# Side-chain swaps in a minibinder for an SRCR domain-containing protein

The starting design is a 68-residue helical minibinder, modelled with its second and third helices across the strands and loops of an SRCR domain-containing protein from Actinomycetes.

Target: MNESLPADVADVLAAVLNGDTLAHIALQRQVPHLSVRARCTCGCGTAYFQLDTGKVEAAPTGPGTVVAGEAQLVTEAGECPGEVLVFTQDGYLSWVEVCSWSDDLEVTLAAARHWLRTGS

Starting binder: NRELEEVLSFYIEVVEMYRKAKIITKTMKEPLAKISPLVELAVNGELNLLPVIKRYLTKLKDLIKKKN

Structure prediction before any mutation:
């Protein structure tokens, strides 16, 4: 259990990084070592990470800044009010971003936990 | 880099549409605030970000058109 990682962040990372790829497996191994160093000031819940790179290996996501995971949010009614993206820098988790495309629904990282669907 | 130039031209187009729009909503302002830092990274060499920038710009453009 990562007690320093907020529940909304932990749930979203688990849901978005749940693929069978080597990249997703390696990134999930980073999660126990992760903490949130900052949140977006707009209140959406976008979280910027801090990670001791000496404690865990880089994932094979490539050099520079890369979108390593993404998911569309899908409501029970089938609406797509937003999306979540997970960014890496040089193979290390760097931030998770929530983007709202809906004026009718409050789309935050906390709300996104409810609307993430996995391929399992 | 031709793809970078195309995406920058698209960004400028969408920013201009935003500036001229009569109706500005939270779902236009917040995504634009997230696109701009990605564009800056791409200009500084982070070219792997170009597809996500283009996708965000497409969605933002469509929202501006729908509301205006």
């Amino acid at each position: 259990m990562n007690e320093s990682l907020p529940a909304d962040v932990a749930d979203v990372l688990a849901a978005v990084l749940n693929g069978d790829t080597l990249a997703h497996i390696a990134l999930q191994r980073q999660v126990p070592h992760l903490s949130v160093r900052a949140r977006c000031t707009c209140g959406c819940g976008t979280a910027y990470f801090q990670l001791d790179t000496g404690k865990v290996e880089a994932a094979p996501t490539g050099p520079g800044t890369v979108v390593a995971g993404e998911a569309q949010l899908v409501t029970e009614a089938g609406e797509c009010p937003g999306e979540v993206l997970v960014f890496t820098q040089d193979g290390y988790l760097s931030w998770v971003e929530v983007c709202s495309w809906s004026d009718d629904l409050e789309v935050t990282l906390a709300a996104a936990r409810h609307w993430l669907r996995t391929g399992s | 880099n031709r793809e970078l130039e195309e995406v920058l031209s698209f960004y400028i187009e969408v920013v201009e549409m935003y500036r001229k729009a009569k109706i500005i909503t939270k779902t236009m302002k917040e995504p634009l605030a997230k696109i701009s830092p990605l564009v800056e990274l791409a200009v500084n060499g982070e070219l792997n970000l170009l597809p996500v920038i283009k996708r965000y710009l497409t969605k933002l453009k469509d929202l501006i058109k729908k509301k205006n």

Binder L38, L49 and V52 cover a nonpolar patch formed by target V67, L85 and F87. At one end, binder E46 hydrogen-bonds to target T65. At the other, binder T27 meets the target's W101–D103 loop. All structures and binding effects here are computed, and none has been tested experimentally. Each variant is made from the best design so far, the parent.

1. Should Y18F bind worse than the parent? No, it is predicted to bind about equally well, so the parent stays. Neither ring makes lasting contact with the target from this spot on helix 1.

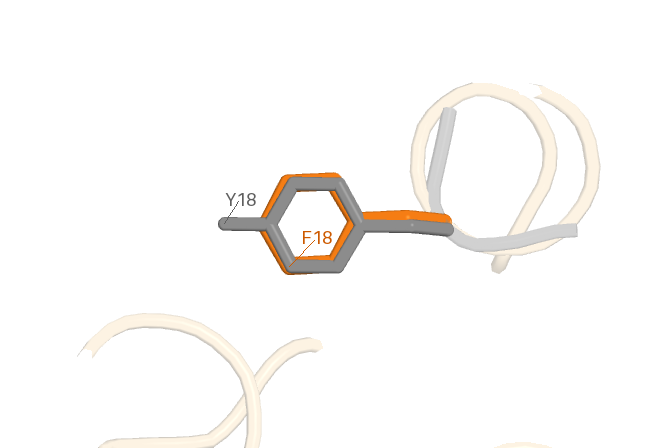
Y18F, with the old side chain gray and the new one orange; target residues, otherwise blue, are too distant to appear. In every panel, a dashed line is a polar contact in that particular model; the discussion ignores those that don't recur across predictions.

2. Is T27V/E30K worth keeping? No, predicted binding drops sharply, with no reliable bound arrangement. Valine lacks the hydroxyl that T27 offers target D103, while lysine reverses the charge of a helix 2 residue grazing target C42. Either swap could be responsible.

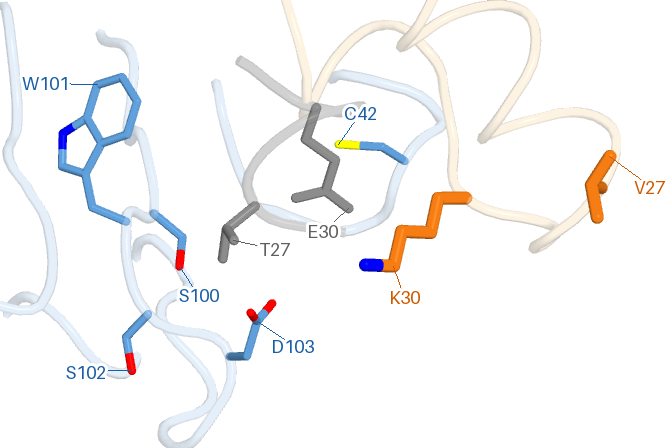
T27V/E30K overlaid on the parent's pose, near target C42 and S100–D103.

3. What does T27L alone do to complex formation? It is predicted to disfavour it strongly. T27 nestles against target W101, S102 and D103, hydrogen-bonding to D103 through both side chain and backbone. Bulkier, nonpolar leucine probably suits this polar loop poorly.

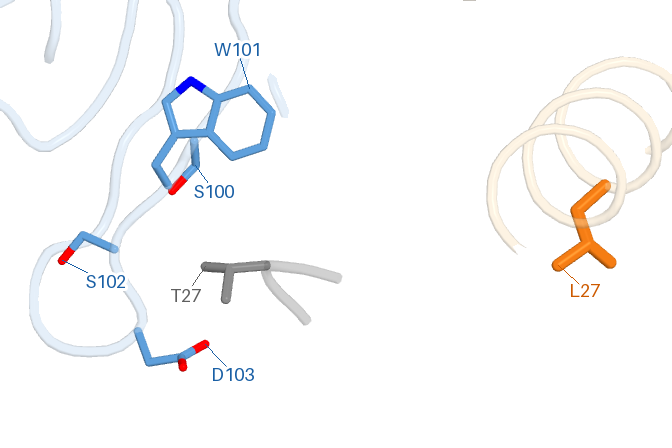
T27L overlaid on the parent's pose, beside target S100–D103.

4. Where does K34E/L49M/Y56F rank against the parent? Far below it in predicted binding. Binder K34 lies against target E97 and hydrogen-bonds to the backbone of target V98, so glutamate there may be repelled. Phenylalanine also removes the hydroxyl bonded to target E97, and methionine replaces a leucine resting on target T65 and F87. Their effects cannot be separated.

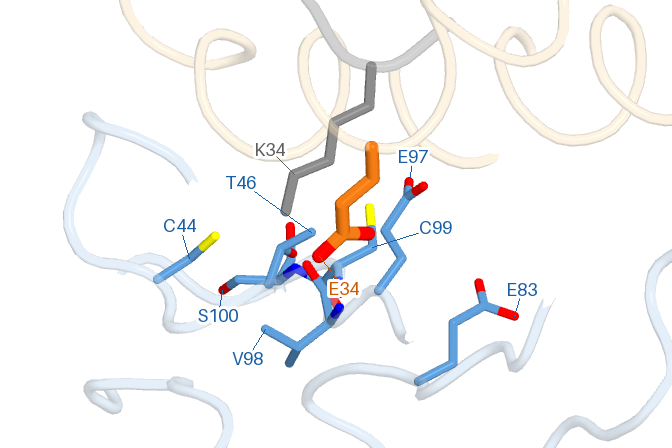
K34E overlaid on the parent's pose, near target T46, E97 and V98.

5. Does K26E/L38A/L63M at least match the parent? No, it is predicted to fall far short. Alanine shortens the side chain covering target F87, glutamate brings negative charge near target D103, and methionine alters a contact with target W101. Any of these might hurt.

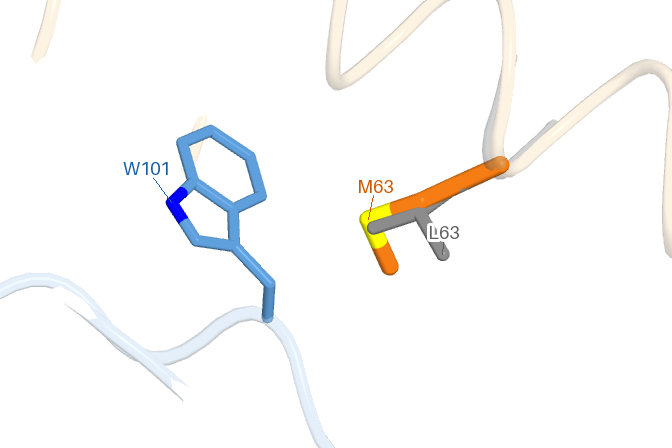
L63M overlaid on the parent's pose, beside target W101.

6. Should K29E/A33S/Y56R bind worse than the parent? No, it is predicted to bind better and becomes the new parent. On helix 3, Y56 touched target L85, C99 and W101 and hydrogen-bonded to E97. Arginine keeps the W101 contact and forms salt bridges with target E83 and E97. Binder E30 gains a hydrogen bond to the target's S100 backbone, while binder T25 loses one to target D103. Charge pairing is a plausible explanation, though the other swaps may contribute without steadily touching the target.

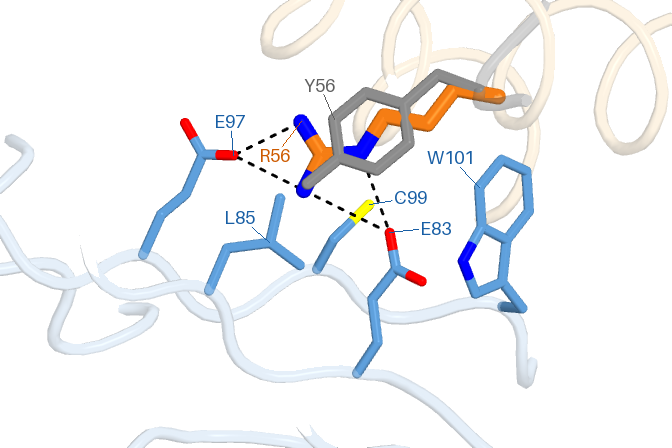
Y56R among target E83, L85, E97, C99 and W101.

7. Is L41F/N48D/L49Y worth adopting? No, modelled binding declines steeply. Binder L41 skims target W95, binder N48 touches target V66, and binder L49 sits on target T65 and F87. Two larger rings may crowd this patch, or the added charge may be unwelcome.

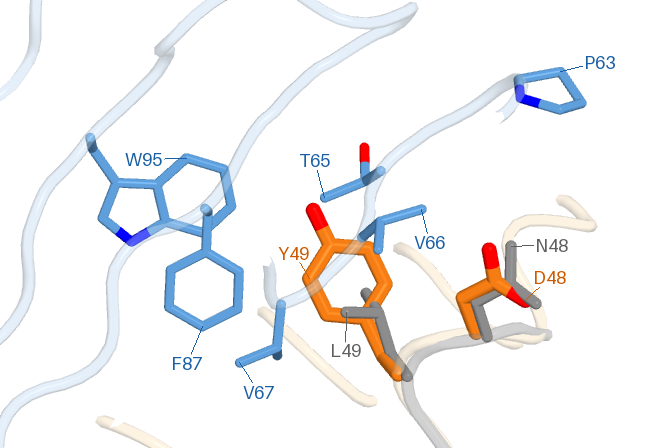
N48D/L49Y overlaid on the parent's pose, near target T65, V66, F87 and W95.

8. How does T25L/K34M/R56I affect complex formation? It is predicted to become much less favourable. Isoleucine cannot make arginine's salt bridges, and methionine cannot supply lysine's hydrogen bond to target V98. Losing two positive charges beside an acidic surface may be costly. Binder T25 only brushes target D103, but its swap could matter too.

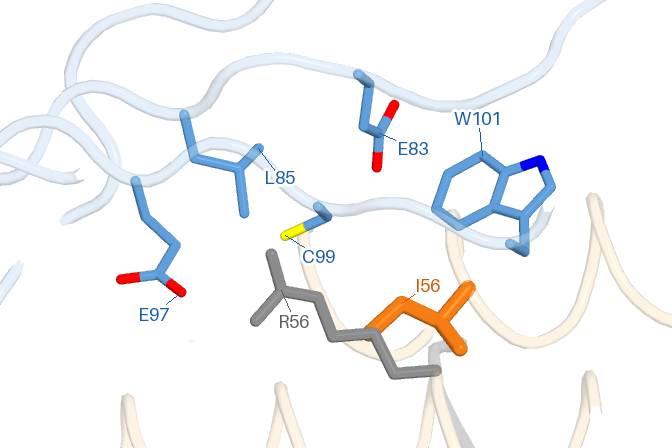
R56I among target E83, L85, E97, C99 and W101.

9. How should E30F/L38G rank? Far below the parent, by prediction. Phenylalanine cannot reproduce glutamate's hydrogen bond to target S100. Glycine removes the side chain covering target F87 and may loosen helix 2. Both variants that shrink L38 fare badly, though neither isolates it.

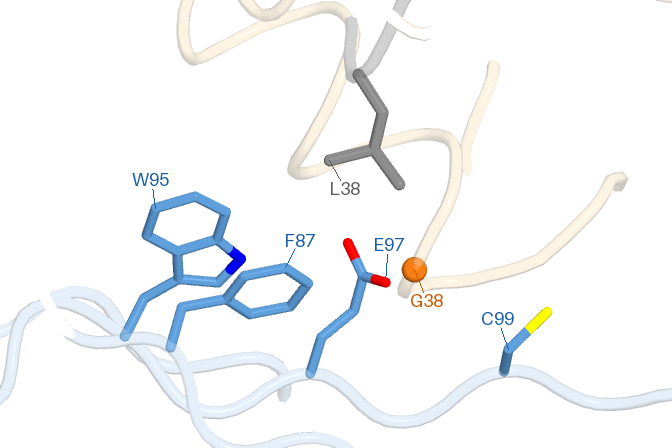
L38G overlaid on the parent's pose, near target F87, W95, E97 and C99.

10. Is E30L/E46W/R56M at least as good as the parent? No, its predicted binding is much weaker. Each swap removes a polar partner: E30 for target S100, E46 for target T65, and R56 for target E83 and E97. The nonpolar replacements presumably cannot compensate.

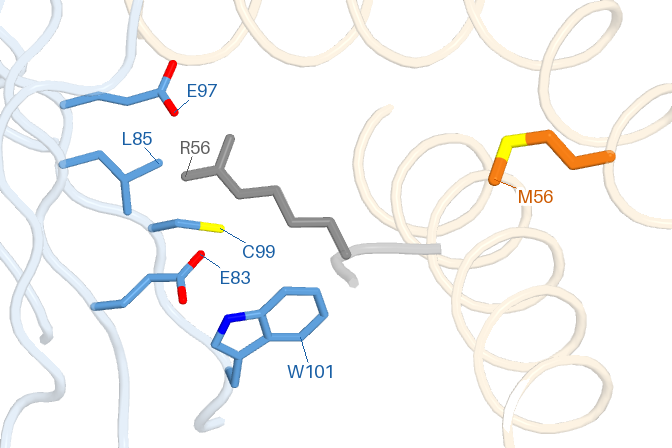
R56M overlaid on the parent's pose, near target E83, E97 and W101.

11. Should E46D/R56L bind worse than the parent? No, it is predicted to bind better, and both swaps carry forward. In the loop between helices 2 and 3, the shorter aspartate still touches target G64 and hydrogen-bonds to the backbone and side chain of target T65. Leucine gives up arginine's salt bridges but stays against target W101. Binder K34 gains a salt bridge to target E97 and a hydrogen bond to target T46, which may compensate. Binder T25 settles against target D103, while binder E30 loses its bond to target S100.

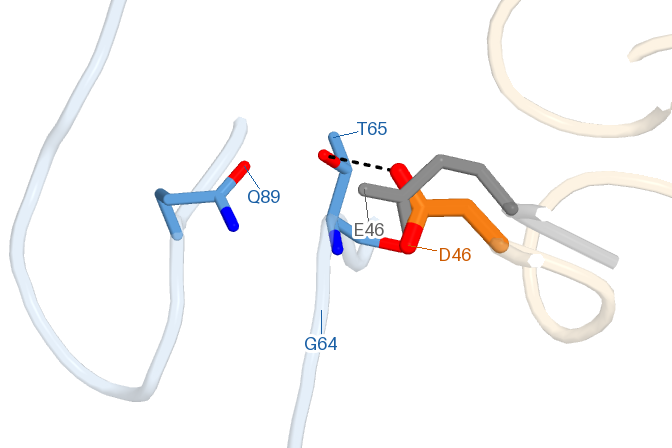
E46D beside target G64, T65 and Q89.

12. Is the reversal D46E worth making? No, predicted binding falls sharply. Glutamate served alongside Y56 or R56, but with L56 present, aspartate is strongly preferred. The shorter link to target T65 may hold the binder in a position that suits leucine, although the two acids' similar contacts do not explain the gap.

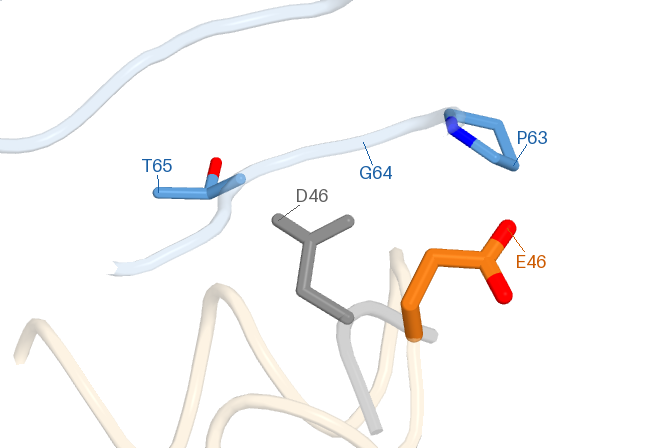
D46E overlaid on the parent's pose, beside target P63, G64 and T65.

13. What does K26A/L49Q/L63F do to complex formation? The prediction is a large setback. Binder K26 and L63 only graze target D103 and W101, respectively. Placing polar glutamine against target F87 is therefore a reasonable suspect, though an unproven one.

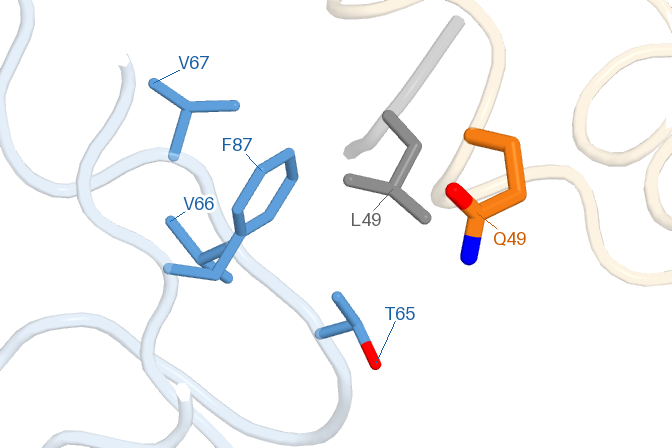
L49Q beside target T65, V66, V67 and F87.

14. Where does Y18F rank against this newer parent? Level in predicted binding, so it is not adopted. Position 18 still has no lasting target contact, and binder T25 eases off target D103 at no evident cost.

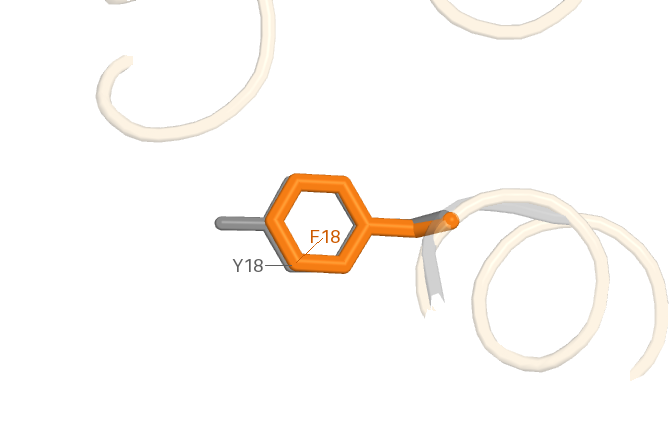
Y18F, with no target residue near enough to draw.

15. Does P31L at least match the parent? Yes, it is predicted to surpass it by a wide margin and is kept. Proline rested on target W101, whereas leucine only brushes C99, S100 and W101. Nearby, binder T25 regains its hydrogen bond to target D103. Binder T27 trades close packing with D103 for contact with target S100 and a hydrogen bond to the target's S102 backbone. Proline constrains helical backbones, so replacing it may let the start of helix 2 sit better against this loop.

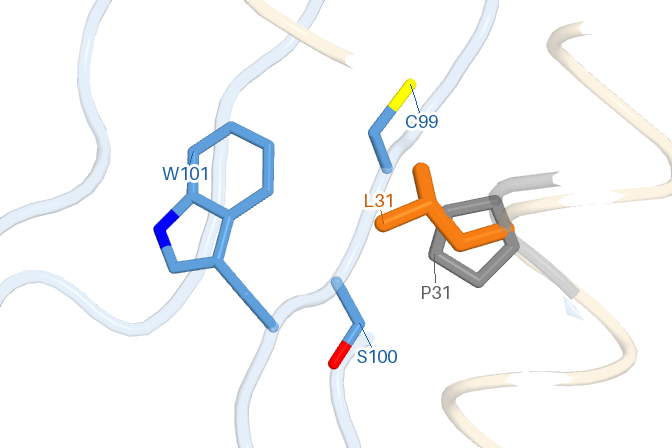
P31L beside target C99, S100 and W101.

16. Should E30V bind worse than the parent? No, it is expected to bind about as well, and the parent stays. Both side chains touch target C42, suggesting that the charge is dispensable here. Binder L56 loses its contact with target W101, with little apparent effect.

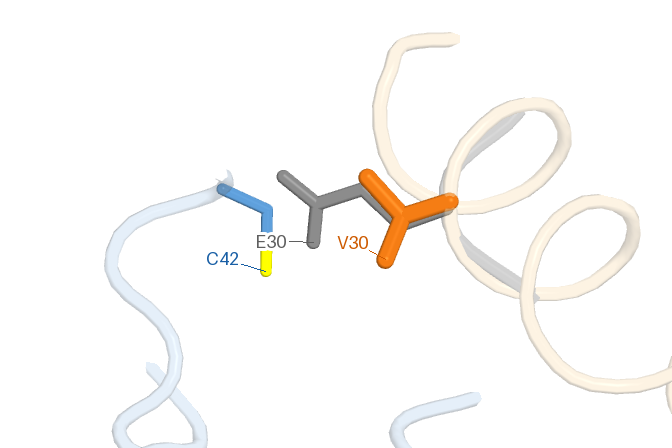
E30V beside target C42.

17. Is L41M worth keeping? Not especially, since predicted binding hardly changes, and leucine stays. On helix 2, methionine retains the contact with target T65 and also reaches target W95, but the extra contact brings no clear benefit.

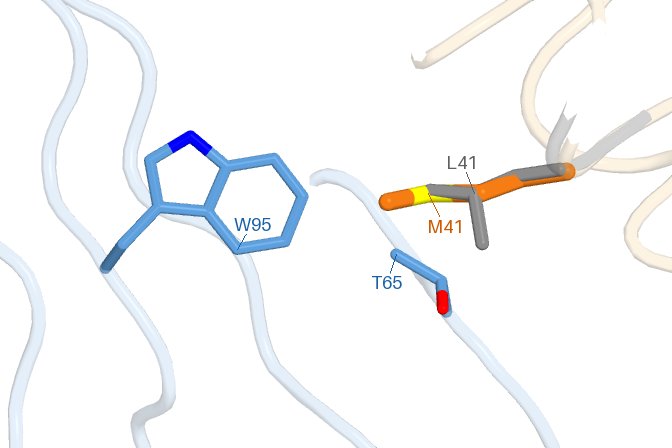
L41M beside target T65 and W95.

The best design carries K29E/P31L/A33S/E46D/Y56L relative to the start. It is predicted to bind far better, with a confidently modelled interface.

Final binder: NRELEEVLSFYIEVVEMYRKAKIITKTMEELLSKISPLVELAVNGDLNLLPVIKRLLTKLKDLIKKKN

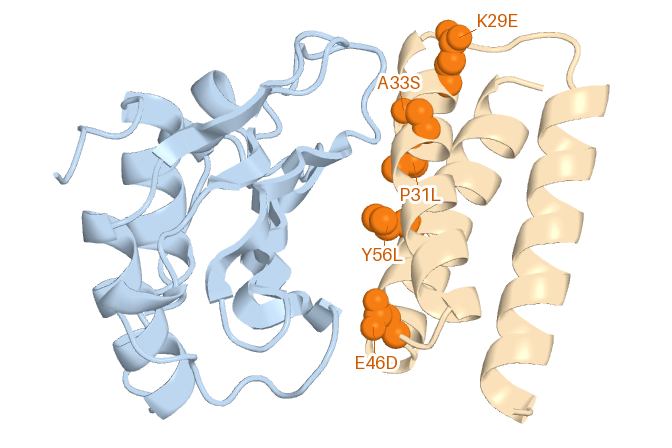
The final complex, with the target pale blue, the binder pale orange and side chains changed from the start as orange spheres.

The predictions favour a nonpolar centre with polar anchors at both ends. Binder L38, L49 and V52 cover target V67, L85, F87 and W95, while binder L56, K59 and L63 gather around target W101. At one end, small, polar T27 bonds to target S102 and D103, with leucine preferred over proline at binder position 31. At the other, an acid at binder position 46 bonds to target T65, and aspartate is strongly favoured when position 56 is leucine. Positively charged binder K34, R55 and K67 pair with target E97, E70/E83 and D103, respectively.

The clearest things to avoid in the binder are leucine at 27 and glutamate at 46 alongside L56. Shrinking L38, replacing L49 or removing the positive charge at 34 also looks risky, though that evidence comes only from combined swaps. Binder positions 18, 30 and 41 tolerate the single swaps tried, with no predicted gain.